# Side-chain swaps in a minibinder against RuvC

The target is the bacterial crossover junction endodeoxyribonuclease RuvC.

Target sequence: MILGIDPGVRKLGYALIKPDNTIVDAGILLQDQKSPTREDQFTRIIQIYDFFEKLIKKHKIQTMCMEKLFFTKFNQNNAEFVYGLRGTLMMLFLKHNIKIKELTPIEVKKYITGTGKAEKHLVQKMVMKIFGLQEMPEYNDAADALAMAYIANKIK

Starting binder sequence: SRAEYERAMEKTKAFMAGKSMLMTASSAVNIMVDALMPDASNKEKEERALDAMGFVLSVHERVVSGEQKAVTADDRAALDRILNQ

In silico complex, binder last:
Amino acid sequence: MILGIDPGVRKLGYALIKPDNTIVDAGILLQDQKSPTREDQFTRIIQIYDFFEKLIKKHKIQTMCMEKLFFTKFNQNNAEFVYGLRGTLMMLFLKHNIKIKELTPIEVKKYITGTGKAEKHLVQKMVMKIFGLQEMPEYNDAADALAMAYIANKIK
Amino acid sequence: SRAEYERAMEKTKAFMAGKSMLMTASSAVNIMVDALMPDASNKEKEERALDAMGFVLSVHERVVSGEQKAVTADDRAALDRILNQ
């Protein structure tokens, strides 16, 4: 199975698919606190780690795909949290011998829509068509994770 | 040009037949939409490309699954109609 992860400060999107593009599990892990303390950030990292550890134990995951970050994307406080979370997740998946793939936002747009200049909503609409989810708006927040899982399933 | 349209159509048919990647089909559909609608807004072009790709994906899935033996002339004609609406 292939896992896509879209880590954000408030929302972490994830999508687990089979090689035939069947969705096994997909959704978001929401941080609802407006101004999280340092202790809240530690708790959130543990909660996300525990979620994916359970997912790894329940399913045979061969590959995880995550968006490649650029240093200018986040302010200093958010950057520390997101990089710490990414490091934690990479170690978890590598320790379980799961292959890690990274994609830039431009690569995702190009692969899905044929152009790196596409608007983000076009990528999301294409992903919903690929998975047959046009009538299931609850998956909109997981669309970027679904895109990454789909692409990771098709590239070597 | 007409030659560019036909080359893009052949790339799209190759994907429908399961012989190429989604990126190639999506790029080819964009070329065909641009050729038919040079003065249209980006939003109009994107909506036409989405409609075309919805059909292309449906044919791809039928052929790859074995529900459909091959891409047909009727499939090409249906795609042309979607692109020219």

Nothing here is measured at the bench; all structures and effects on binding are computed predictions.

Round 1. With binder Met23 swapped to Arg, affinity for the target will probably decrease. The methionine, on helix 2, lies against target Lys110 and Tyr111, whereas the arginine variant cannot be placed reliably. A positive charge beside that lysine may be a poor substitute for nonpolar contact. The starting design remains the running best.

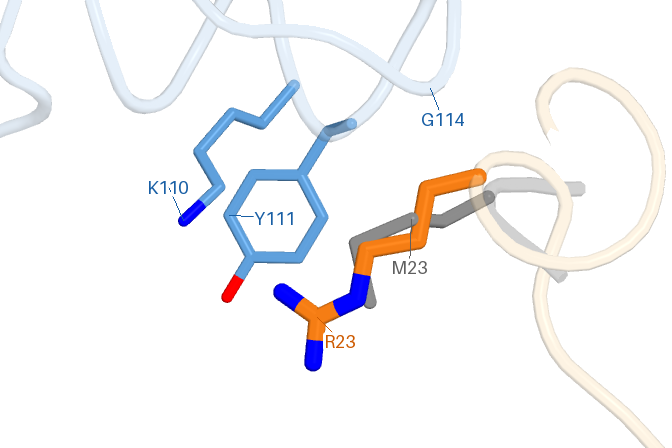
Binder Met23 to Arg, with the old side chain in gray, the new one in orange, and target Lys110, Tyr111 and Gly114 in blue. Here and below, any dashes link polar atoms that lie close in one sampled model; the description keeps to bonds found in a majority of the models.

Round 2. Under the swap of binder Ser26 to Ala, the interface is predicted to become stronger. This helix 2 position gives up a hydrogen bond to the backbone of target Ile112 but still touches target Thr113. The site seems to value a small nonpolar group above that bond, perhaps because burying a hydroxyl is costly. Ala26 is carried forward.

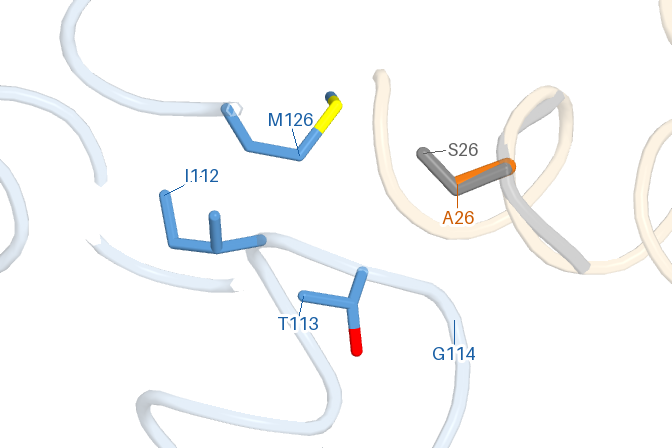
Binder Ser26 to Ala, with target Ile112, Thr113 and Gly114.

Round 3. The expected effect of binder Ala26 to Val on affinity is strongly detrimental. Alanine fits against target Thr113, but valine yields no dependable model of the complex. Its branched side chain probably needs more room than the site offers, and Ala26 stays.

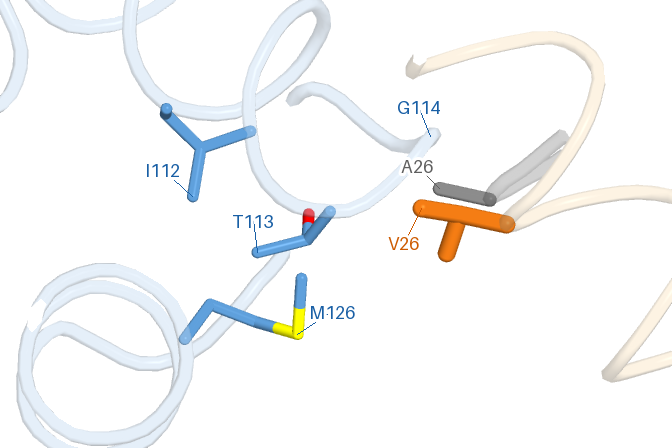
Binder Ala26 to Val, with target Ile112, Thr113 and Met126.

Round 4. After binder Met21 to Thr and Asn42 to Lys, modelled binding is stronger. Loop position 21 lets go of target Lys154. On helix 3, where asparagine has no lasting partner, Lys42 forms a salt bridge with target Glu119 and a hydrogen bond to the backbone of target Lys117. Binder Glu46 also trades its hydrogen bond with target His121 for one to the Glu119 backbone. The charge pair is a plausible contributor, though neither swap is tested alone. Both join the running best.

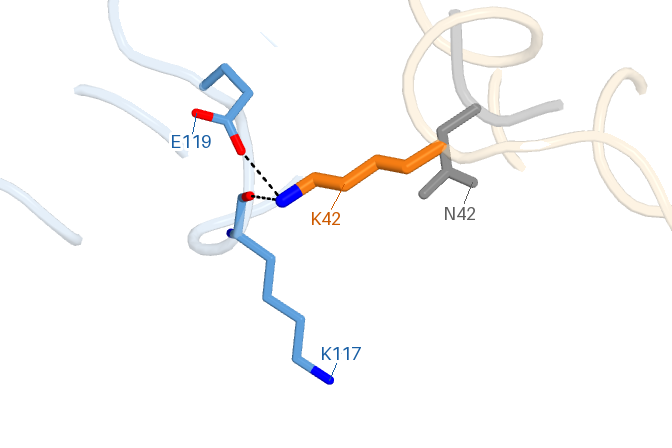
Binder Asn42 to Lys, with target Lys117 and Glu119.

Round 5. With binder Ala26 to Ile and Glu46 to Leu, affinity will probably fall sharply. The variant has no reliable bound arrangement. Isoleucine may crowd target Thr113, and leucine, on helix 3, cannot reproduce the glutamate's hydrogen bond to the backbone of target Glu119. The two effects cannot be separated, and neither swap is kept.

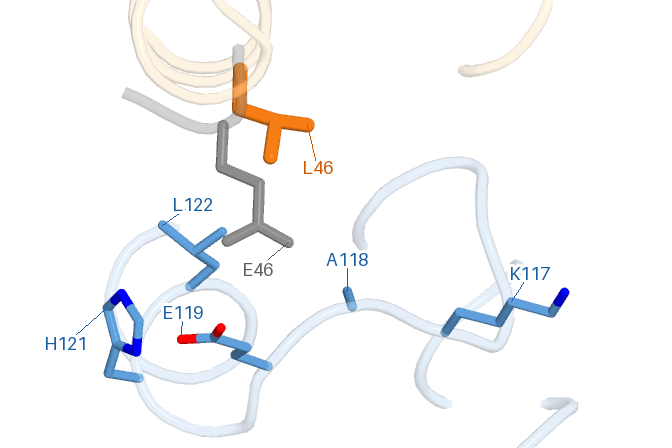
Binder Glu46 to Leu, with target Glu119, His121 and Leu122.

Round 6. Under binder Asn30 to Leu and Leu57 to Met, the interface is expected to weaken. On helix 2, position 30 exchanges a hydrogen bond to the backbone of target Thr113 for contact with target Thr115. On helix 3, Met57 retains target Lys129 and Ile130 and also reaches Met126. The lost bond or methionine's greater flexibility could outweigh the added contacts. The running best is unchanged.

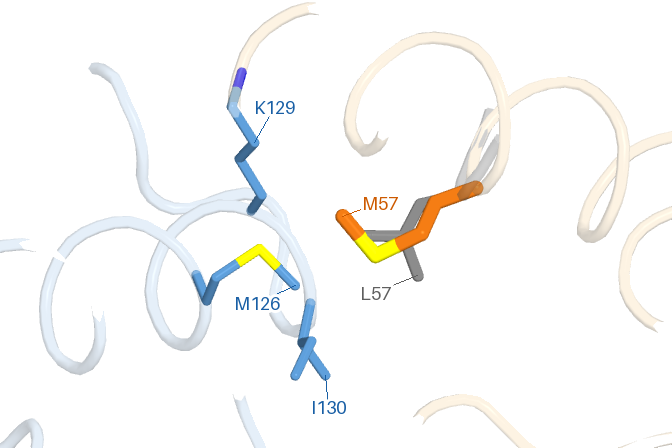
Binder Leu57 to Met, with target Met126, Lys129 and Ile130.

Round 7. The predicted effect of binder Arg2 to Glu and Leu57 to Phe on affinity is detrimental. Position 2, on helix 1, engages the target in neither form. Phe57 keeps target Ile130 but leaves Lys129 for Tyr150. Meanwhile, binder Leu22 shifts from target Ile130 to Ile112, and binder Lys42 no longer rests against target Glu119. The ring may disturb its neighbours, although the charge reversal could also matter. Both swaps are dropped.

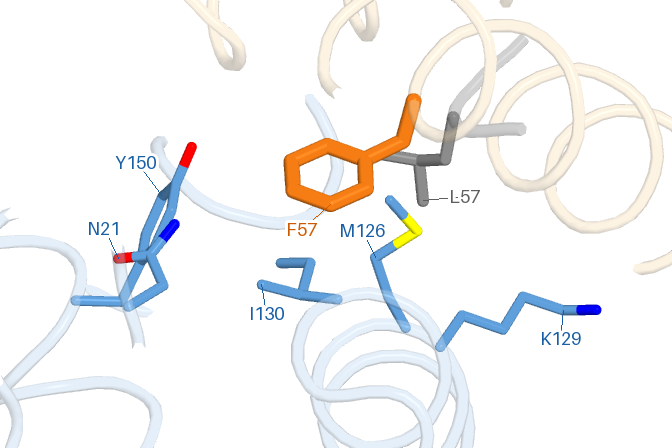
Binder Leu57 to Phe, with target Lys129, Ile130 and Tyr150.

Round 8. After binder Ala26 to Leu, computed binding is much weaker. No trustworthy complex emerges once leucine replaces the methyl group beside target Thr113. Leucine suits helices well, so the result points to bulk as the likely problem. Alanine is retained.

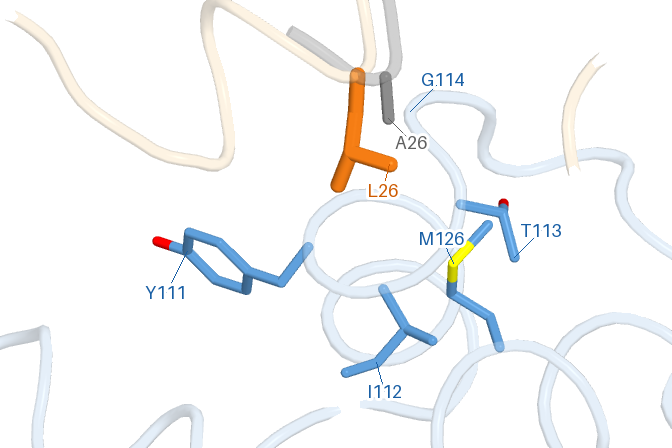
Binder Ala26 to Leu, with target Tyr111, Ile112 and Thr113.

Round 9. With binder Leu57 swapped to Pro, affinity will probably decrease greatly. Leucine covers target Lys129 and Ile130, while the proline variant's position on the target is uncertain. Proline lacks the backbone amide hydrogen that a helix relies on, so it may distort helix 3 as well as shrink the contact. Leu57 stays.

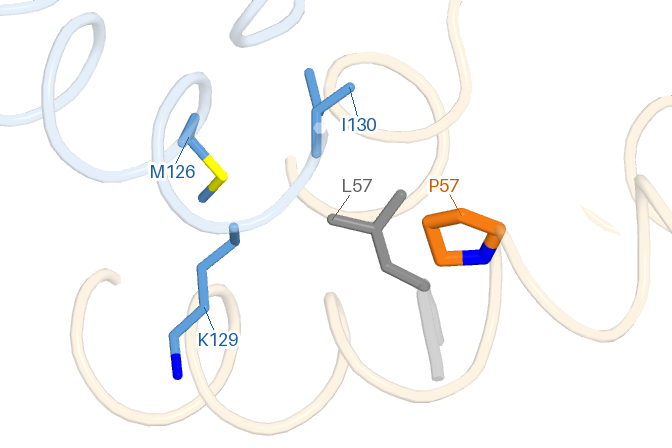
Binder Leu57 to Pro, with target Met126, Lys129 and Ile130.

Round 10. Under the swap of binder Glu61 to Lys, the modelled interface becomes stronger. The glutamate, on helix 3, has no stable partner on the target, but lysine donates hydrogen bonds to the backbone of target Lys129 and Ile130. These residues lie near the end of a target helix, where free carbonyl oxygens should welcome a positive group. Binder Leu22 also picks up contact with target Ile112. Lys61 enters the running best.

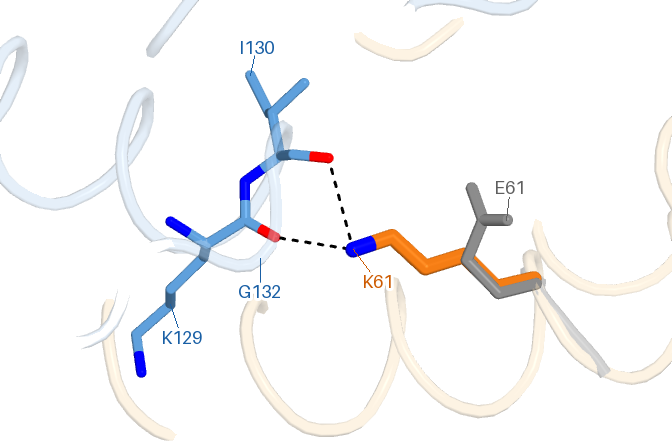
Binder Glu61 to Lys, with target Lys129, Ile130 and Gly132.

Round 11. The computed effect of binder Leu57 to Phe and Gln68 to Glu on affinity is highly detrimental. Phe57 holds target Ile130 but loses Lys129, and binder Lys61 loses its hydrogen bond to that same target lysine. Loop position 68 makes no persistent contact before or after. As in round 7, the ring is the likelier cause, but it is not isolated. Neither swap is adopted.

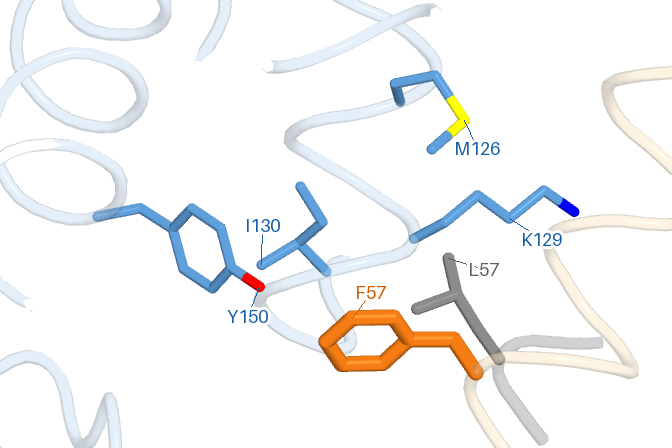
Binder Leu57 to Phe, with target Met126, Lys129 and Ile130.

Round 12. After binder Ala49 to Phe, predicted binding is much stronger. Alanine at this helix 3 position does not consistently reach the target, whereas the ring settles against target Thr113, Leu122 and Met126. It appears to fill a vacant, largely nonpolar space. Binder Glu46 also regains its hydrogen bond to target His121. Phe49 is carried forward.

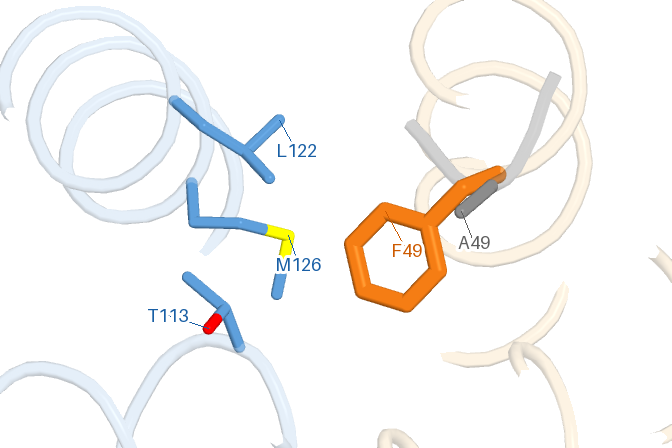
Binder Ala49 to Phe, with target Thr113, Leu122 and Met126.

Round 13. With binder Lys42 swapped to Arg, affinity will probably stay about where it is. Both side chains lie along target Glu119 and form a salt bridge with it, suggesting that either long, positive residue serves. The running best keeps lysine.

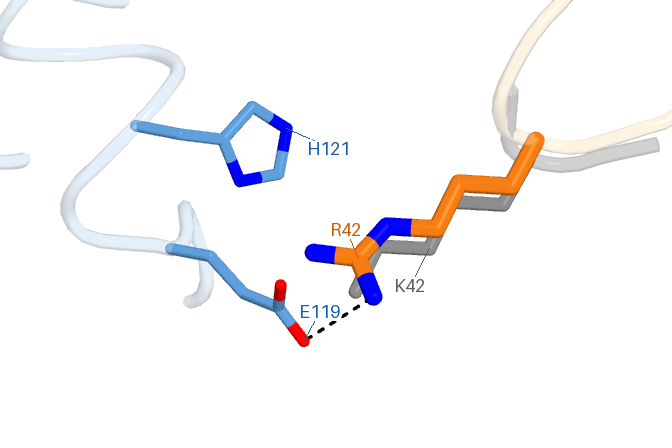
Binder Lys42 to Arg, with target Glu119 and His121.

Round 14. Under the swap of binder Gly54 to Trp, the interface is predicted to become weaker. The glycine, on helix 3, only grazes target Lys129. Tryptophan leans on that lysine, but binder Leu50 loses contact with it, so the large ring may simply displace a better-fitting neighbour. Gly54 remains.

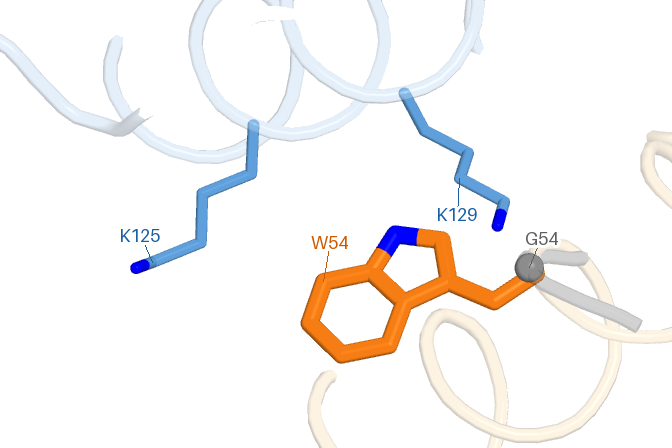
Binder Gly54 to Trp, with target Lys125 and Lys129.

Round 15. The expected effect of binder Leu22 to Phe and Phe49 to Trp on affinity is severely detrimental. Phe22, on helix 2, keeps target Ile112 and Ile130 but exchanges Tyr150 for Met126, while Trp49 meets the same partners as phenylalanine. Binder Leu57 loses target Lys129, although binder Lys42 and Glu46 gain contacts with target Lys117 and Glu119, respectively. Two enlarged side chains may overfill the space around target Met126. The pair is set aside.

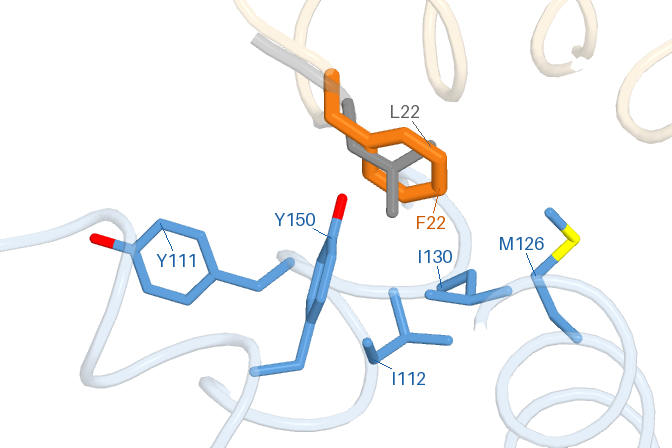
Binder Leu22 to Phe, with target Ile112, Met126, Ile130 and Tyr150.

Round 16. After binder Ala26 to Tyr, modelled binding is far weaker. Tyrosine spreads over target Ile112, Thr113 and Gly114 and forms hydrogen bonds to the backbone of target Tyr111 and Ile112. However, binder Leu22 parts from target Ile112 and Ile130, and binder Asn30 loses its bond to target Thr113. The ring probably wedges helix 2 away, consistent with the other bulky residues tried here. Ala26 stays.

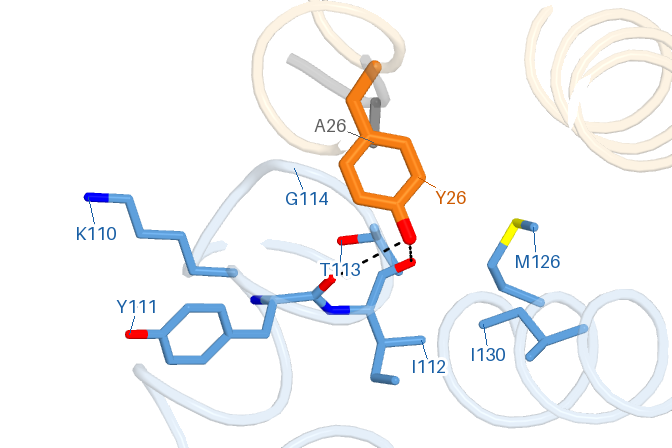
Binder Ala26 to Tyr, with target Tyr111, Ile112, Thr113 and Gly114.

Round 17. With binder Leu57 swapped to Ser, affinity will probably drop steeply. The short, polar serine scarcely reaches target Lys129 and Ile130, presumably leaving bare the nonpolar surface that leucine covers. The swap is not kept.

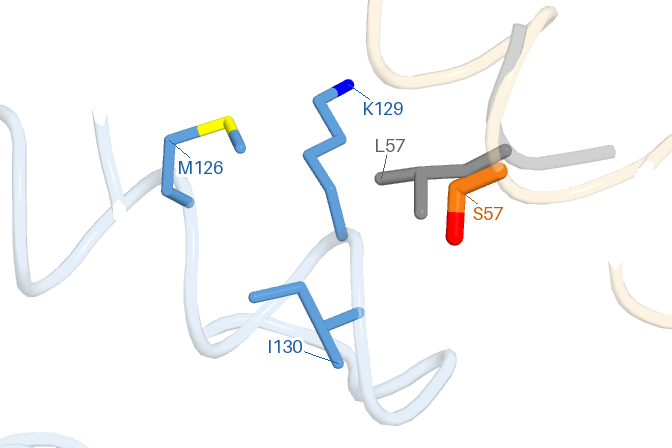
Binder Leu57 to Ser, with target Met126, Lys129 and Ile130.

Round 18. Under binder Leu22 to Glu and Leu50 to Val, the interface is expected to become much weaker. Glu22 abandons target Ile112 and Ile130, instead touching Tyr111 and forming a hydrogen bond with Tyr150 and a salt bridge with Lys154. On helix 3, binder Val50 and Phe49 both lose target Leu122. Target Lys129 loses binder Leu57 but pairs with binder Asp51, and binder Glu46 approaches the like-charged target Glu119. The new polar links apparently cannot repay the lost nonpolar packing, though each swap's share is unknown. Both are discarded.

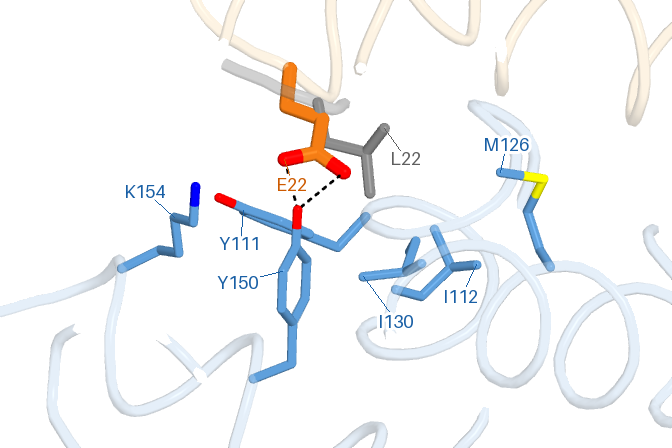
Binder Leu22 to Glu, with target Ile112, Ile130, Tyr150 and Lys154.

The overall best design comes from round 12 and carries Met21 to Thr, Ser26 to Ala, Asn42 to Lys, Ala49 to Phe and Glu61 to Lys. It is predicted to bind far better than the start, and its interface is modelled with confidence.

Final binder sequence: SRAEYERAMEKTKAFMAGKSTLMTAASAVNIMVDALMPDASKKEKEERFLDAMGFVLSVHKRVVSGEQKAVTADDRAALDRILNQ

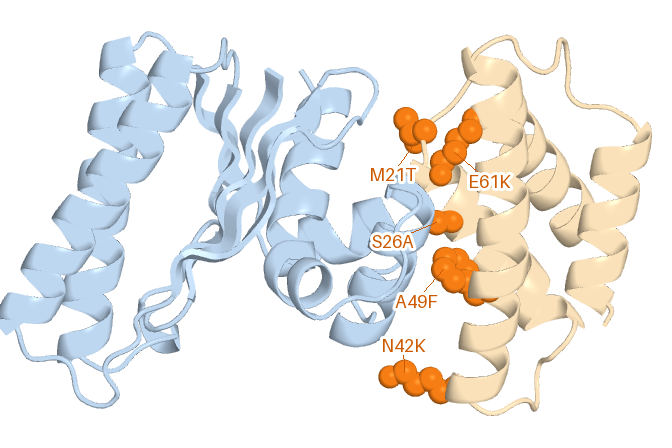
The whole final complex, with the target in pale blue, the binder in pale orange, and side chains that differ from the start as orange spheres.

Against this target, the predictions favor a closely fitted nonpolar centre on binder helices 2 and 3. On helix 2, Leu22 meets target Ile112, Ile130 and Tyr150, Met23 meets target Lys110 and Tyr111, and position 26 does best with a small alanine against target Thr113. On helix 3, the aromatic Phe49 and the aliphatic Leu50, Met53 and Leu57 together cover target Leu122, Met126, Lys129 and Ile130.

Around this centre, the favored design is polar. Binder Lys61 bonds to the target backbone at Lys129 and Ile130, and lysine or arginine at binder position 42 pairs with target Glu119. Binder Asn30 and Glu46 bond to target Thr113 and His121, respectively, although neither is varied alone. The predictions argue against bulk at binder position 26, arginine at 23, tryptophan at 54, and proline or serine at 57. Paired swaps also caution against phenylalanine at 57, enlarging positions 22 and 49 together, and giving up central nonpolar packing for new polar contacts.